User: What is the target, and where does the binder sit on it?

Advisor: The target is 3'-phosphatase, 5'-polynucleotide kinase, or possibly one domain of it. An antibody Fv is modelled against its helices and neighbouring loops, a site with an acidic patch, several aromatic side chains and many lysines and arginines. All structures and outcomes here are computed predictions, not measurements.

User: Here is the target sequence: MSAENSGGLVNYYLVEVKHPQREEQPPYQAECEDIIEALELNFDEANIFKEIWRTARARQGTKKEGNTVLRAAQKIAHYASRILKRAQRNA

And here is the starting Fv: VH: EVTLKESGPALVKPTQTLTLTCTFSGFSLSTWVIGVGWIRQPPGKALEWLANINSNQKNLYNPSLKNRLTISKDTSKNQVVLTMTNMDPVDTATYYCARFYLDRYDVWGQGTMVTVSS VL: DIQMTQSPSSLSASVGDRVTITCLASEDIYDFLAWYQQKPGKAPKLLIYAADEVESGVPSRFSGSGSGTDYTLTISSLQPEDFATYYCQQFDNMPATFGGGTKVEIK

Folding the sequences together gives this model.
């Protein structure tokens, strides 16, 4: 890490996939935002995904200061409610 | 490298329609979480959000501007166009386009100054 | 519309000072807040997104904090290049709204 520039290189948005399901695939580093782009998640889906990711990384001991389980759940519920409203309108 | 550049007239007369073009490179409007927004700043004043366009989502507009705004895209040309009708001297500002990525405007154009006067 | 109240509107500080700038949202914005730095004659530059995520290439002396309606940008040790105007912006509810700005000046 450079002494003055630490943005964008944050461990809680990375995870090592130690045991990939495809036998020929060696272990690799997964970046949260790469997967968001690859799956073409929409705005609300992407924000839910990021909160789930951060919460899981926190349980593994790689957490960001100031986050709480309650706050993460509130944010997930907020974005999920927006997905539900969209689905109800199109039903 | 992601870049955006605004182009359009530097001077517009009151009541005329302003058309600004944002030409960008280094990304495409191919995913839902990537978009382009327009933000303006009157001289010496705060930033004001105007509009946003994303892939496959409804365009979003500042409601205080009373349907004066239209935002559109031409993905084959990597361009986003903002049209603002019935210009008034109070609309004199620097106009910026910026890339919207997921939850932020992460790359901004240099801005273009638009003066509205007789 | 969500109102963003930014304070102070200006401040004077010396190199090395710890600087704190606040934004108050009129309702919960679920940490959907960005901070931008703007130098005279230049476009804004993203510093912080999602309330506390530091953008790539931004010096580590910049940090964001807060939740709910109260959000803070902190510069831990002010440098000469940090004299600028700072804006917050919420993205949770449209229209996206900016704070009024905080001008940080050399003392």
């Amino acid at each position: 890490m450079s002494a003055e520039n630490s943005g964008g290189l944050v461990n809680y948005y990375l995870v090592e996939v130690k045991h990939p399901q495809r036998e020929e695939q060696p272990p690799y580093q997964a970046e949260c935002e790469d997967i968001i782009e690859a799956l073409e998640l929409n705005f609300d889906e992407a924000n839910i995904f990021k909160e789930i990711w951060r919460t899981a990384r926190a349980r593994q001991g790689t957490k960001k200061e100031g986050n709480t389980v309650l706050r993460a759940a509130q944010k997930i519920a907020h974005y999920a409610s927006r997905i539900l409203k969209r689905a109800q309108r199109n039903a | 490298e992601v870049t955006l550049k605004e182009s359009g007239p530097a001077l517009v007369k009151p009541t005329q329609t302003l058309t600004l073009t944002c030409t960008f490179s280094g990304f495409s409007l191919s995913t839902w979480v990537i978009g382009v927004g327009w933000i303006r700043q009157p001289p010496g004043k705060a930033l004001e959000w105007l509009a946003n366009i994303n892939s496959n989502q409804k365009n979003l507009y500042n409601p205080s501007l009373k349907n004066r705004l239209t935002i559109s895209k031409d993905t084959s040309k990597n361009q986003v166009v903002l049209t603002m009708t019935n210009m008034d001297p109070v609309d004199t500002a620097t106009y910026y386009c910026a890339r919207f990525y997921l939850d932020r405007y992460d790359v901004w154009g240099q801005g273009t100054m638009v003066t509205v006067s007789s | 519309d969500i109102q963003m109240t930014q304070s102070p509107s200006s401040l004077s500080a010396s190199v090395g000072d710890r600087v704190t700038i606040t934004c108050l949202a009129s309702e919960d914005i679920y940490d959907f807040l960005a901070w931008y730095q703007q130098k005279p004659g230049k476009a804004p530059k993203l510093l912080i997104y999602a309330a506390d995520e530091v953008e790539s290439g931004v010096p580590s002396r910049f940090s964001g904090s807060g939740s709910g309606t109260d959000y803070t940008l902190t510069i831990s040790s002010l440098q000469p290049e940090d004299f600028a105007t700072y804006y917050c912006q919420q993205f949770d509810n449209m229209p996206a709204t900016f704070g009024g700005g905080t001008k940080v000046e050399i003392k």

How do they fit together?

Advisor: I mark binder residues HC for heavy chain or LC for light chain, and leave target residues unprefixed. Numbering is sequential along each chain, not an antibody scheme. CDR-H3 reaches E33, E37, F43 and K50. CDR-L1 and CDR-L3 face the helical stretch from R71 to R82, while CDR-L2 meets the N-terminal loop, R54 and K64.

User: What happens with F to Y at position 100 of HC, together with Y to S at position 30 of LC?

Advisor: This candidate is expected to hurt badly, so the starting design stays. HC F100 in CDR-H3 rests against F43, and LC Y30 in CDR-L1 lies against K75 and H78. With both substitutions, the antibody cannot be placed reliably. Serine may offer too little surface, or the added hydroxyl may fit poorly, but the effects cannot be separated.

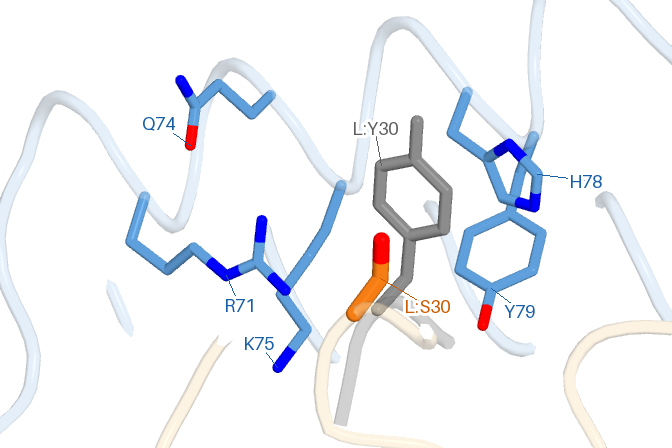
LC Y to S at position 30, overlaid on the earlier pose near R71, K75 and H78, with the old side chain gray, the new one orange and target residues blue. Here and below, any dashes link polar atoms that lie close in one sampled model; the discussion ignores those that don't recur across predictions.

User: What about F to N at position 32 of LC?

Advisor: That is expected to help, and it becomes the best design so far. In CDR-L1, LC F32 touches F43. LC N32 keeps that contact and adds a hydrogen bond to Y79, suggesting that a small polar group suits this spot. Elsewhere, LC Y30 gains a backbone hydrogen bond to Y79, and HC D103 replaces HC F100 against F43.

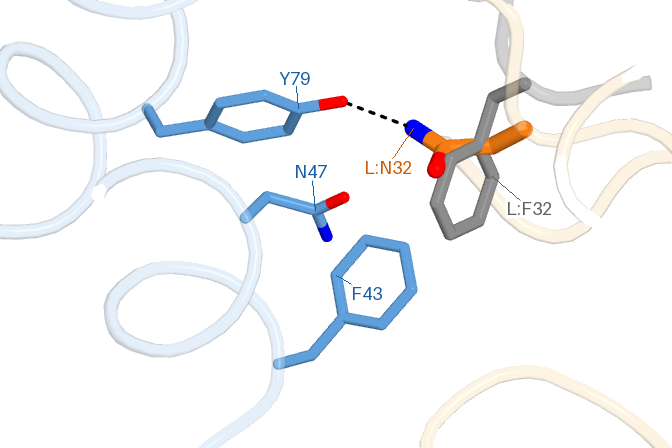
LC F to N at position 32, with target F43, N47 and Y79.

User: On that design, how do HC D to E at position 103 and LC D to Y at position 92 fare?

Advisor: They are expected to hurt, and neither is kept. HC E103 in CDR-H3 retains the salt bridge to K50, but leaves F43 and approaches the like charge of E33. In CDR-L3, LC Y92 still hydrogen-bonds to H78 and R82 but lacks the aspartate's salt bridge to R82. Either electrostatic change could be responsible.

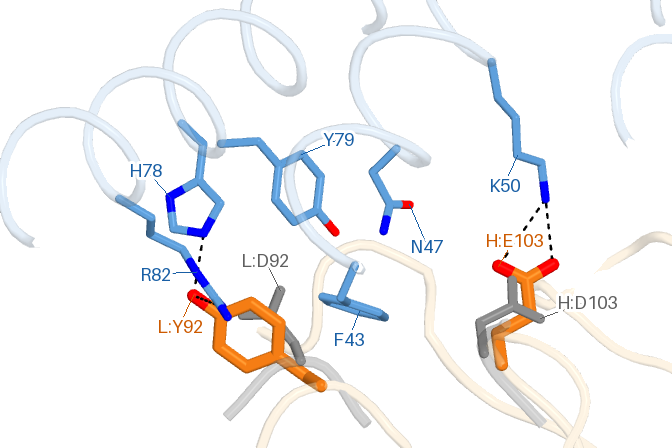
LC D to Y at position 92 and HC D to E at position 103, with target F43, K50, H78 and R82.

User: And HC R to H at position 104, with LC F to I at position 91?

Advisor: Little difference is expected, so the best design so far stands. HC R104 in CDR-H3 forms a salt bridge with E33, whereas histidine finds no lasting contact. LC position 91, in CDR-L3, only grazes F43 with either residue. The contacts do not explain why losing the bridge is tolerated.

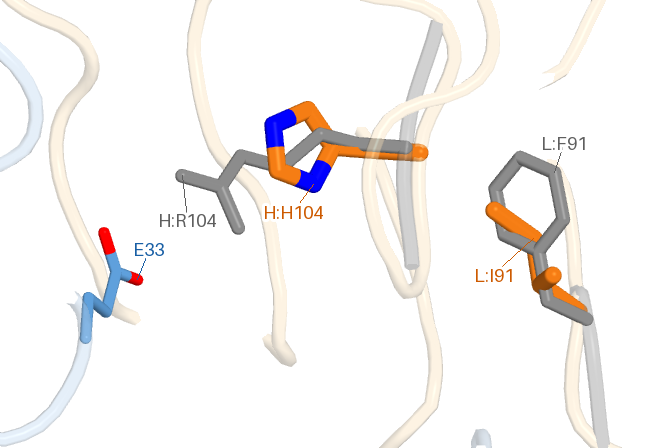
HC R to H at position 104 and LC F to I at position 91, with target E33.

User: What does HC R to N at position 104 do alone?

Advisor: It is expected to hurt, so arginine stays. The E33 bridge disappears again, and the antibody shifts, taking LC N32 off F43 and breaking the backbone bond between LC V54 and G8, although salt bridges form elsewhere. Since the histidine candidate tolerates losing E33, the shift may matter more than that bridge.

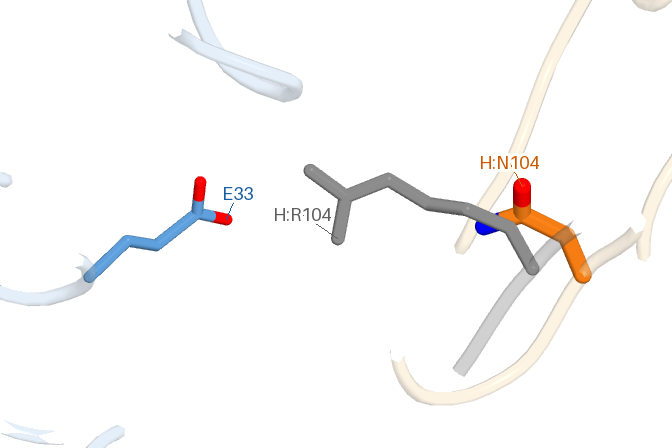
HC R to N at position 104, with target E33.

User: How about HC K to P at position 58, plus LC D to E at position 31?

Advisor: This pair is expected to help, and both substitutions carry forward. In the best design so far, LC D31 pairs with K75. LC E31 bridges both R71 and K75, plausibly because glutamate reaches farther, though LC Y30 loses its backbone bond to Y79. HC position 58, in CDR-H2, has no persistent target contact either way. The glutamate offers the visible explanation, but its contribution is not isolated.

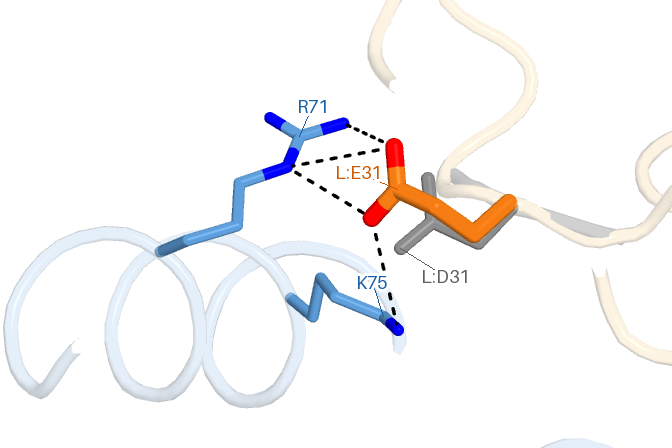
LC D to E at position 31, with target R71 and K75.

User: What follows from HC R to K at position 104 and LC Y to Q at position 30?

Advisor: Together they are expected to hurt, and both are dropped. HC K104 keeps the positive charge but only brushes E33, where arginine makes a salt bridge. LC Q30 lies against K75 and H78, as tyrosine does, and also reaches Y79. The cost may come from the missing ring, the missing bridge or both.

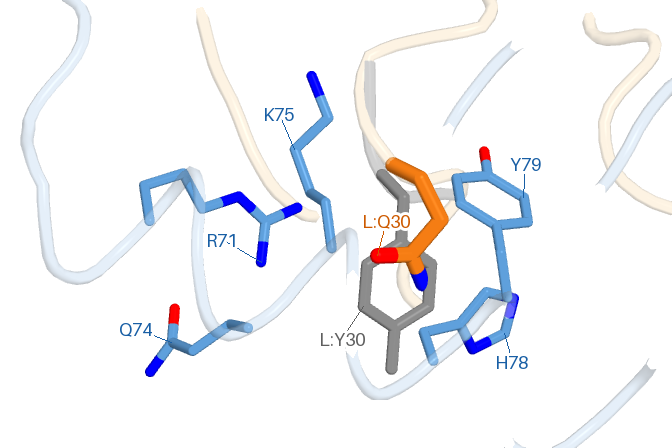
LC Y to Q at position 30, with target K75, H78 and Y79.

User: Suppose LC takes E to W at position 53 and S to M at position 56?

Advisor: That candidate is expected to hurt and is set aside. LC E53 in CDR-L2 hydrogen-bonds to Y12 and pairs with K64. Tryptophan lies against V10, Y12 and Y13 but makes neither polar link. LC M56 settles against G8, which serine only skims, while LC V54 loses its backbone bond to G8. Added nonpolar contact seems a poor trade for these interactions.

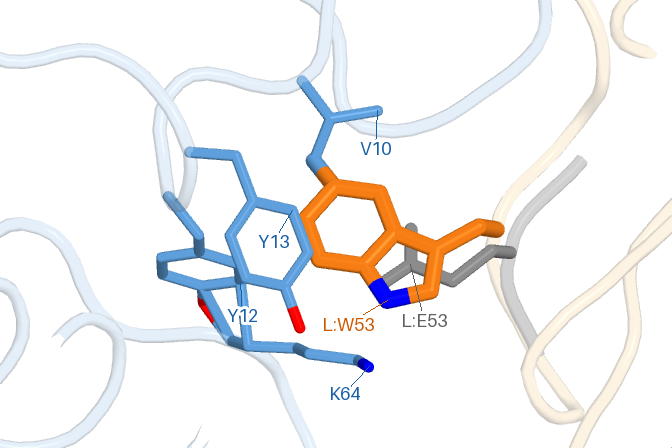
LC E to W at position 53, with target V10, Y12, Y13 and K64.

User: What about N to V at position 32 and E to Y at position 53, both in LC?

Advisor: These are also expected to hurt, so neither stays. LC V32 still touches F43, but its side chain cannot hydrogen-bond to Y79. LC Y53 contacts Y13 and hydrogen-bonds to R54, giving up Y12 and the K64 salt bridge. HC R104 also ends up near the like charge of K50. Any of these could contribute.

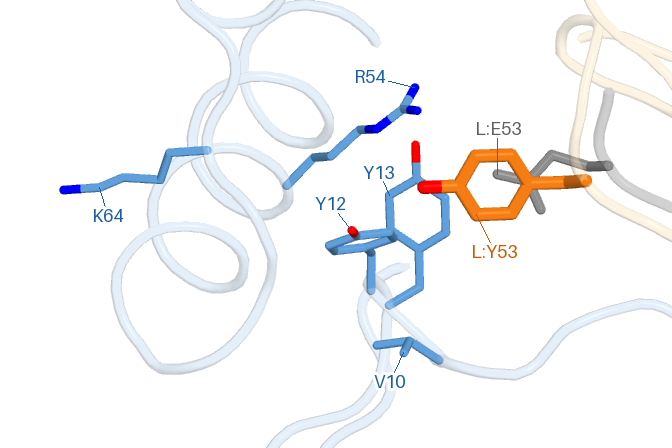
LC E to Y at position 53, with target Y12, Y13, R54 and K64.

User: And if LC E to Y at position 53 comes with LC E to V at position 31?

Advisor: The combination is expected to hurt severely and is not kept. The glutamates supply salt bridges to R71 and K75 from LC position 31, and to K64 from LC position 53. No dependable arrangement emerges for the variant, so its contacts are unknown. Removing so much negative charge opposite a basic surface is a likely cause.

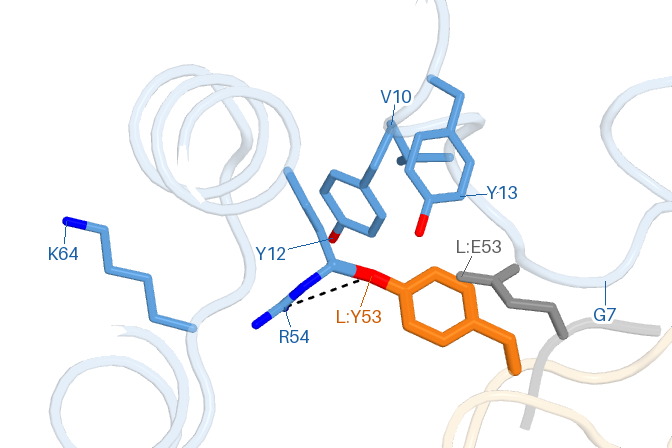
LC E to Y at position 53, shown among target G7, Y12, Y13, R54 and K64.

User: How does LC Y to E at position 30 fare?

Advisor: On its own it is expected to hurt greatly, so tyrosine remains. The ring that lies against K75 and H78 is gone, and the antibody's placement becomes uncertain. Although an acid might seem suited to this basic helix, the position appears to need broad packing. That fits the poorer candidates carrying serine or glutamine here.

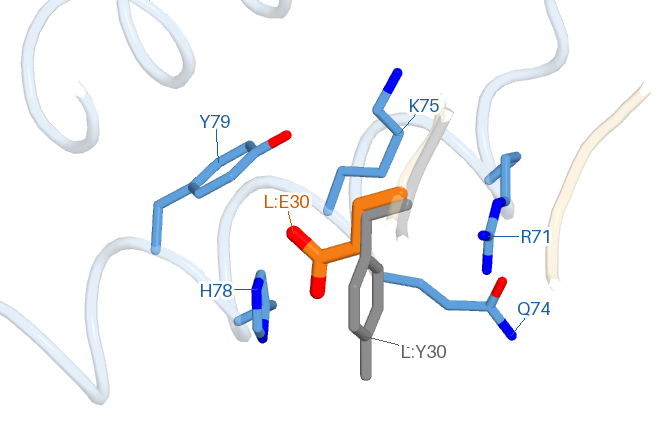
LC Y to E at position 30, overlaid on the earlier pose near target R71, K75 and H78.

User: What of HC Q to E at position 57, with LC V to Y at position 54?

Advisor: They are expected to help, giving a new best design so far. LC Y54 keeps valine's backbone bond to G8 but rests against N5 instead of G7. Next door, LC E53 moves from Y12 to Y13 and gains a salt bridge to K50. HC position 57, in CDR-H2, only grazes N42 before and after. The larger ring may seat CDR-L2 better, but the credit belongs to the pair.

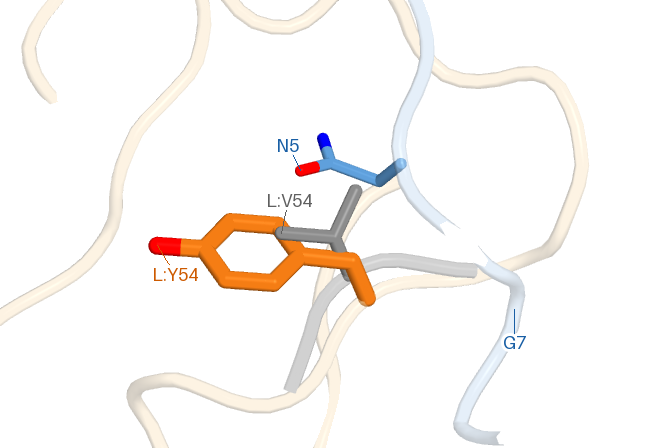
LC V to Y at position 54, with target N5 and G7.

User: From there, what does LC N to P at position 32 do?

Advisor: Proline is expected to hurt a great deal, so asparagine stays. Contact with F43 survives, but the Y79 hydrogen bond does not. LC E31 trades R71 for R54 and approaches the like charge of E51, while LC E53 loses its bridges to K50 and R54. Proline's constrained backbone may reshape CDR-L1 and disturb the surrounding charge pairs.

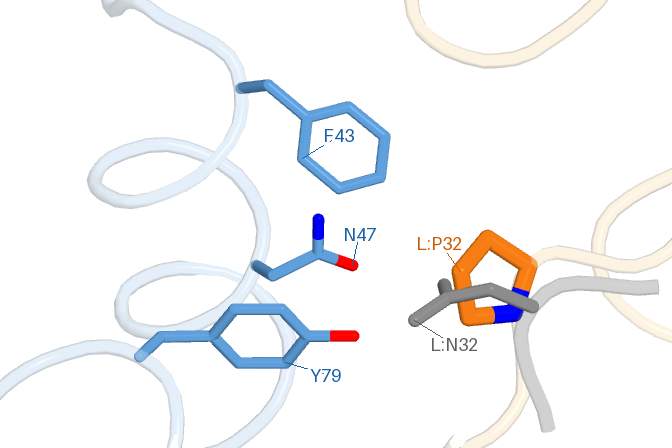
LC N to P at position 32, with target F43, N47 and Y79.

User: And LC E to Q at position 55?

Advisor: It is expected to leave things about the same, and is not adopted. LC E55 in CDR-L2 only skims G7, and glutamine skims N5 and G7. With no salt bridge to the target at stake, this charge seems to matter little.

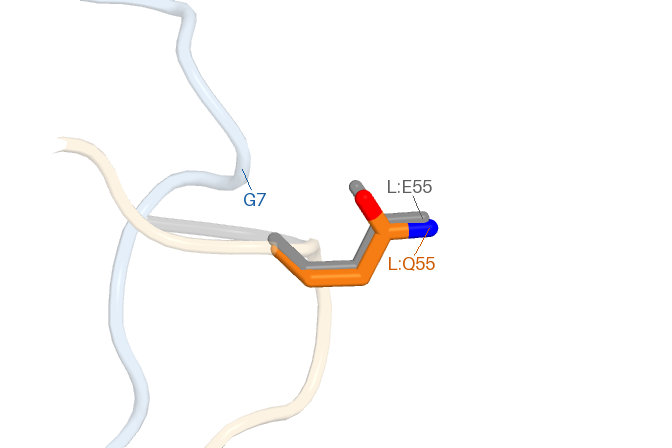
LC E to Q at position 55, with target G7.

User: What about LC E to Y at position 53 alongside LC Y to N at position 54?

Advisor: This candidate is expected to hurt sharply, and neither substitution is kept. LC Y53 lies against Y12 and Y13 but forfeits the Y13 hydrogen bond and the bridges to K50, R54 and K64. LC N54 leaves N5 and moves its backbone bond from G8 to G7. Framework residues LC V58 and LC P59 also lose their hydrogen bonds to N5. New contacts from HC W32 to L41 and F43 apparently do not compensate.

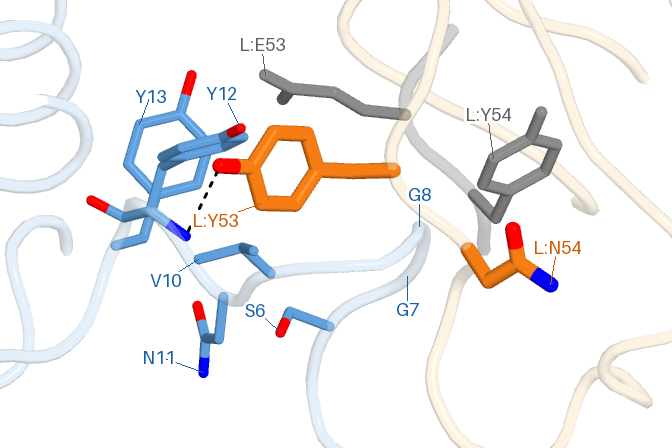
LC E to Y at position 53 and Y to N at position 54, with target G7, G8, Y12 and Y13.

User: Which design is best overall?

Advisor: It is this one: VH: EVTLKESGPALVKPTQTLTLTCTFSGFSLSTWVIGVGWIRQPPGKALEWLANINSNEPNLYNPSLKNRLTISKDTSKNQVVLTMTNMDPVDTATYYCARFYLDRYDVWGQGTMVTVSS VL: DIQMTQSPSSLSASVGDRVTITCLASEDIYENLAWYQQKPGKAPKLLIYAADEYESGVPSRFSGSGSGTDYTLTISSLQPEDFATYYCQQFDNMPATFGGGTKVEIK

It carries LC F to N at position 32, D to E at position 31 and V to Y at position 54, plus HC Q to E at position 57 and K to P at position 58. Together these are expected to help greatly relative to the start, and the interface is predicted with confidence.

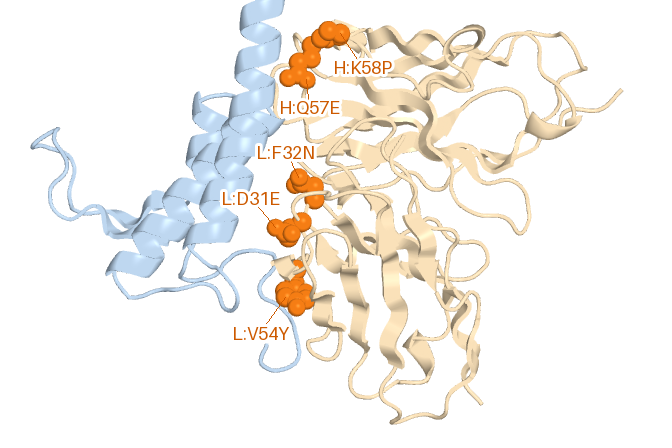
The whole final complex, with the target pale blue, the binder pale orange and side chains that differ from the start as orange spheres.

User: So what does this target want from a binder?

Advisor: The predictions favor acids facing its basic residues: LC D28 at R71, LC E31 at R71 and K75, LC D52 at K64, LC E53 among K50, R54 and K64, LC D92 at R82, and HC D103 at K50. Among those charges, they favor a tyrosine at LC position 30 against K75 and H78, and a small amide at LC position 32 that touches F43 and hydrogen-bonds to Y79. These two preferences have support from single substitutions, while the case for the acids rests on paired substitutions or contacts alone.

Along the N-terminal loop, the favored design uses backbone hydrogen bonds, with LC Y54 lying against N5. At the acidic patch, HC Y101 hydrogen-bonds to E37 and HC R104 pairs with E33, though one candidate tolerates histidine there.

The predictions argue against glutamate at LC position 30 and proline at LC position 32. They also disfavor every candidate that swaps a salt-bridging acid for an aromatic or nonpolar residue, even where the replacement adds packing.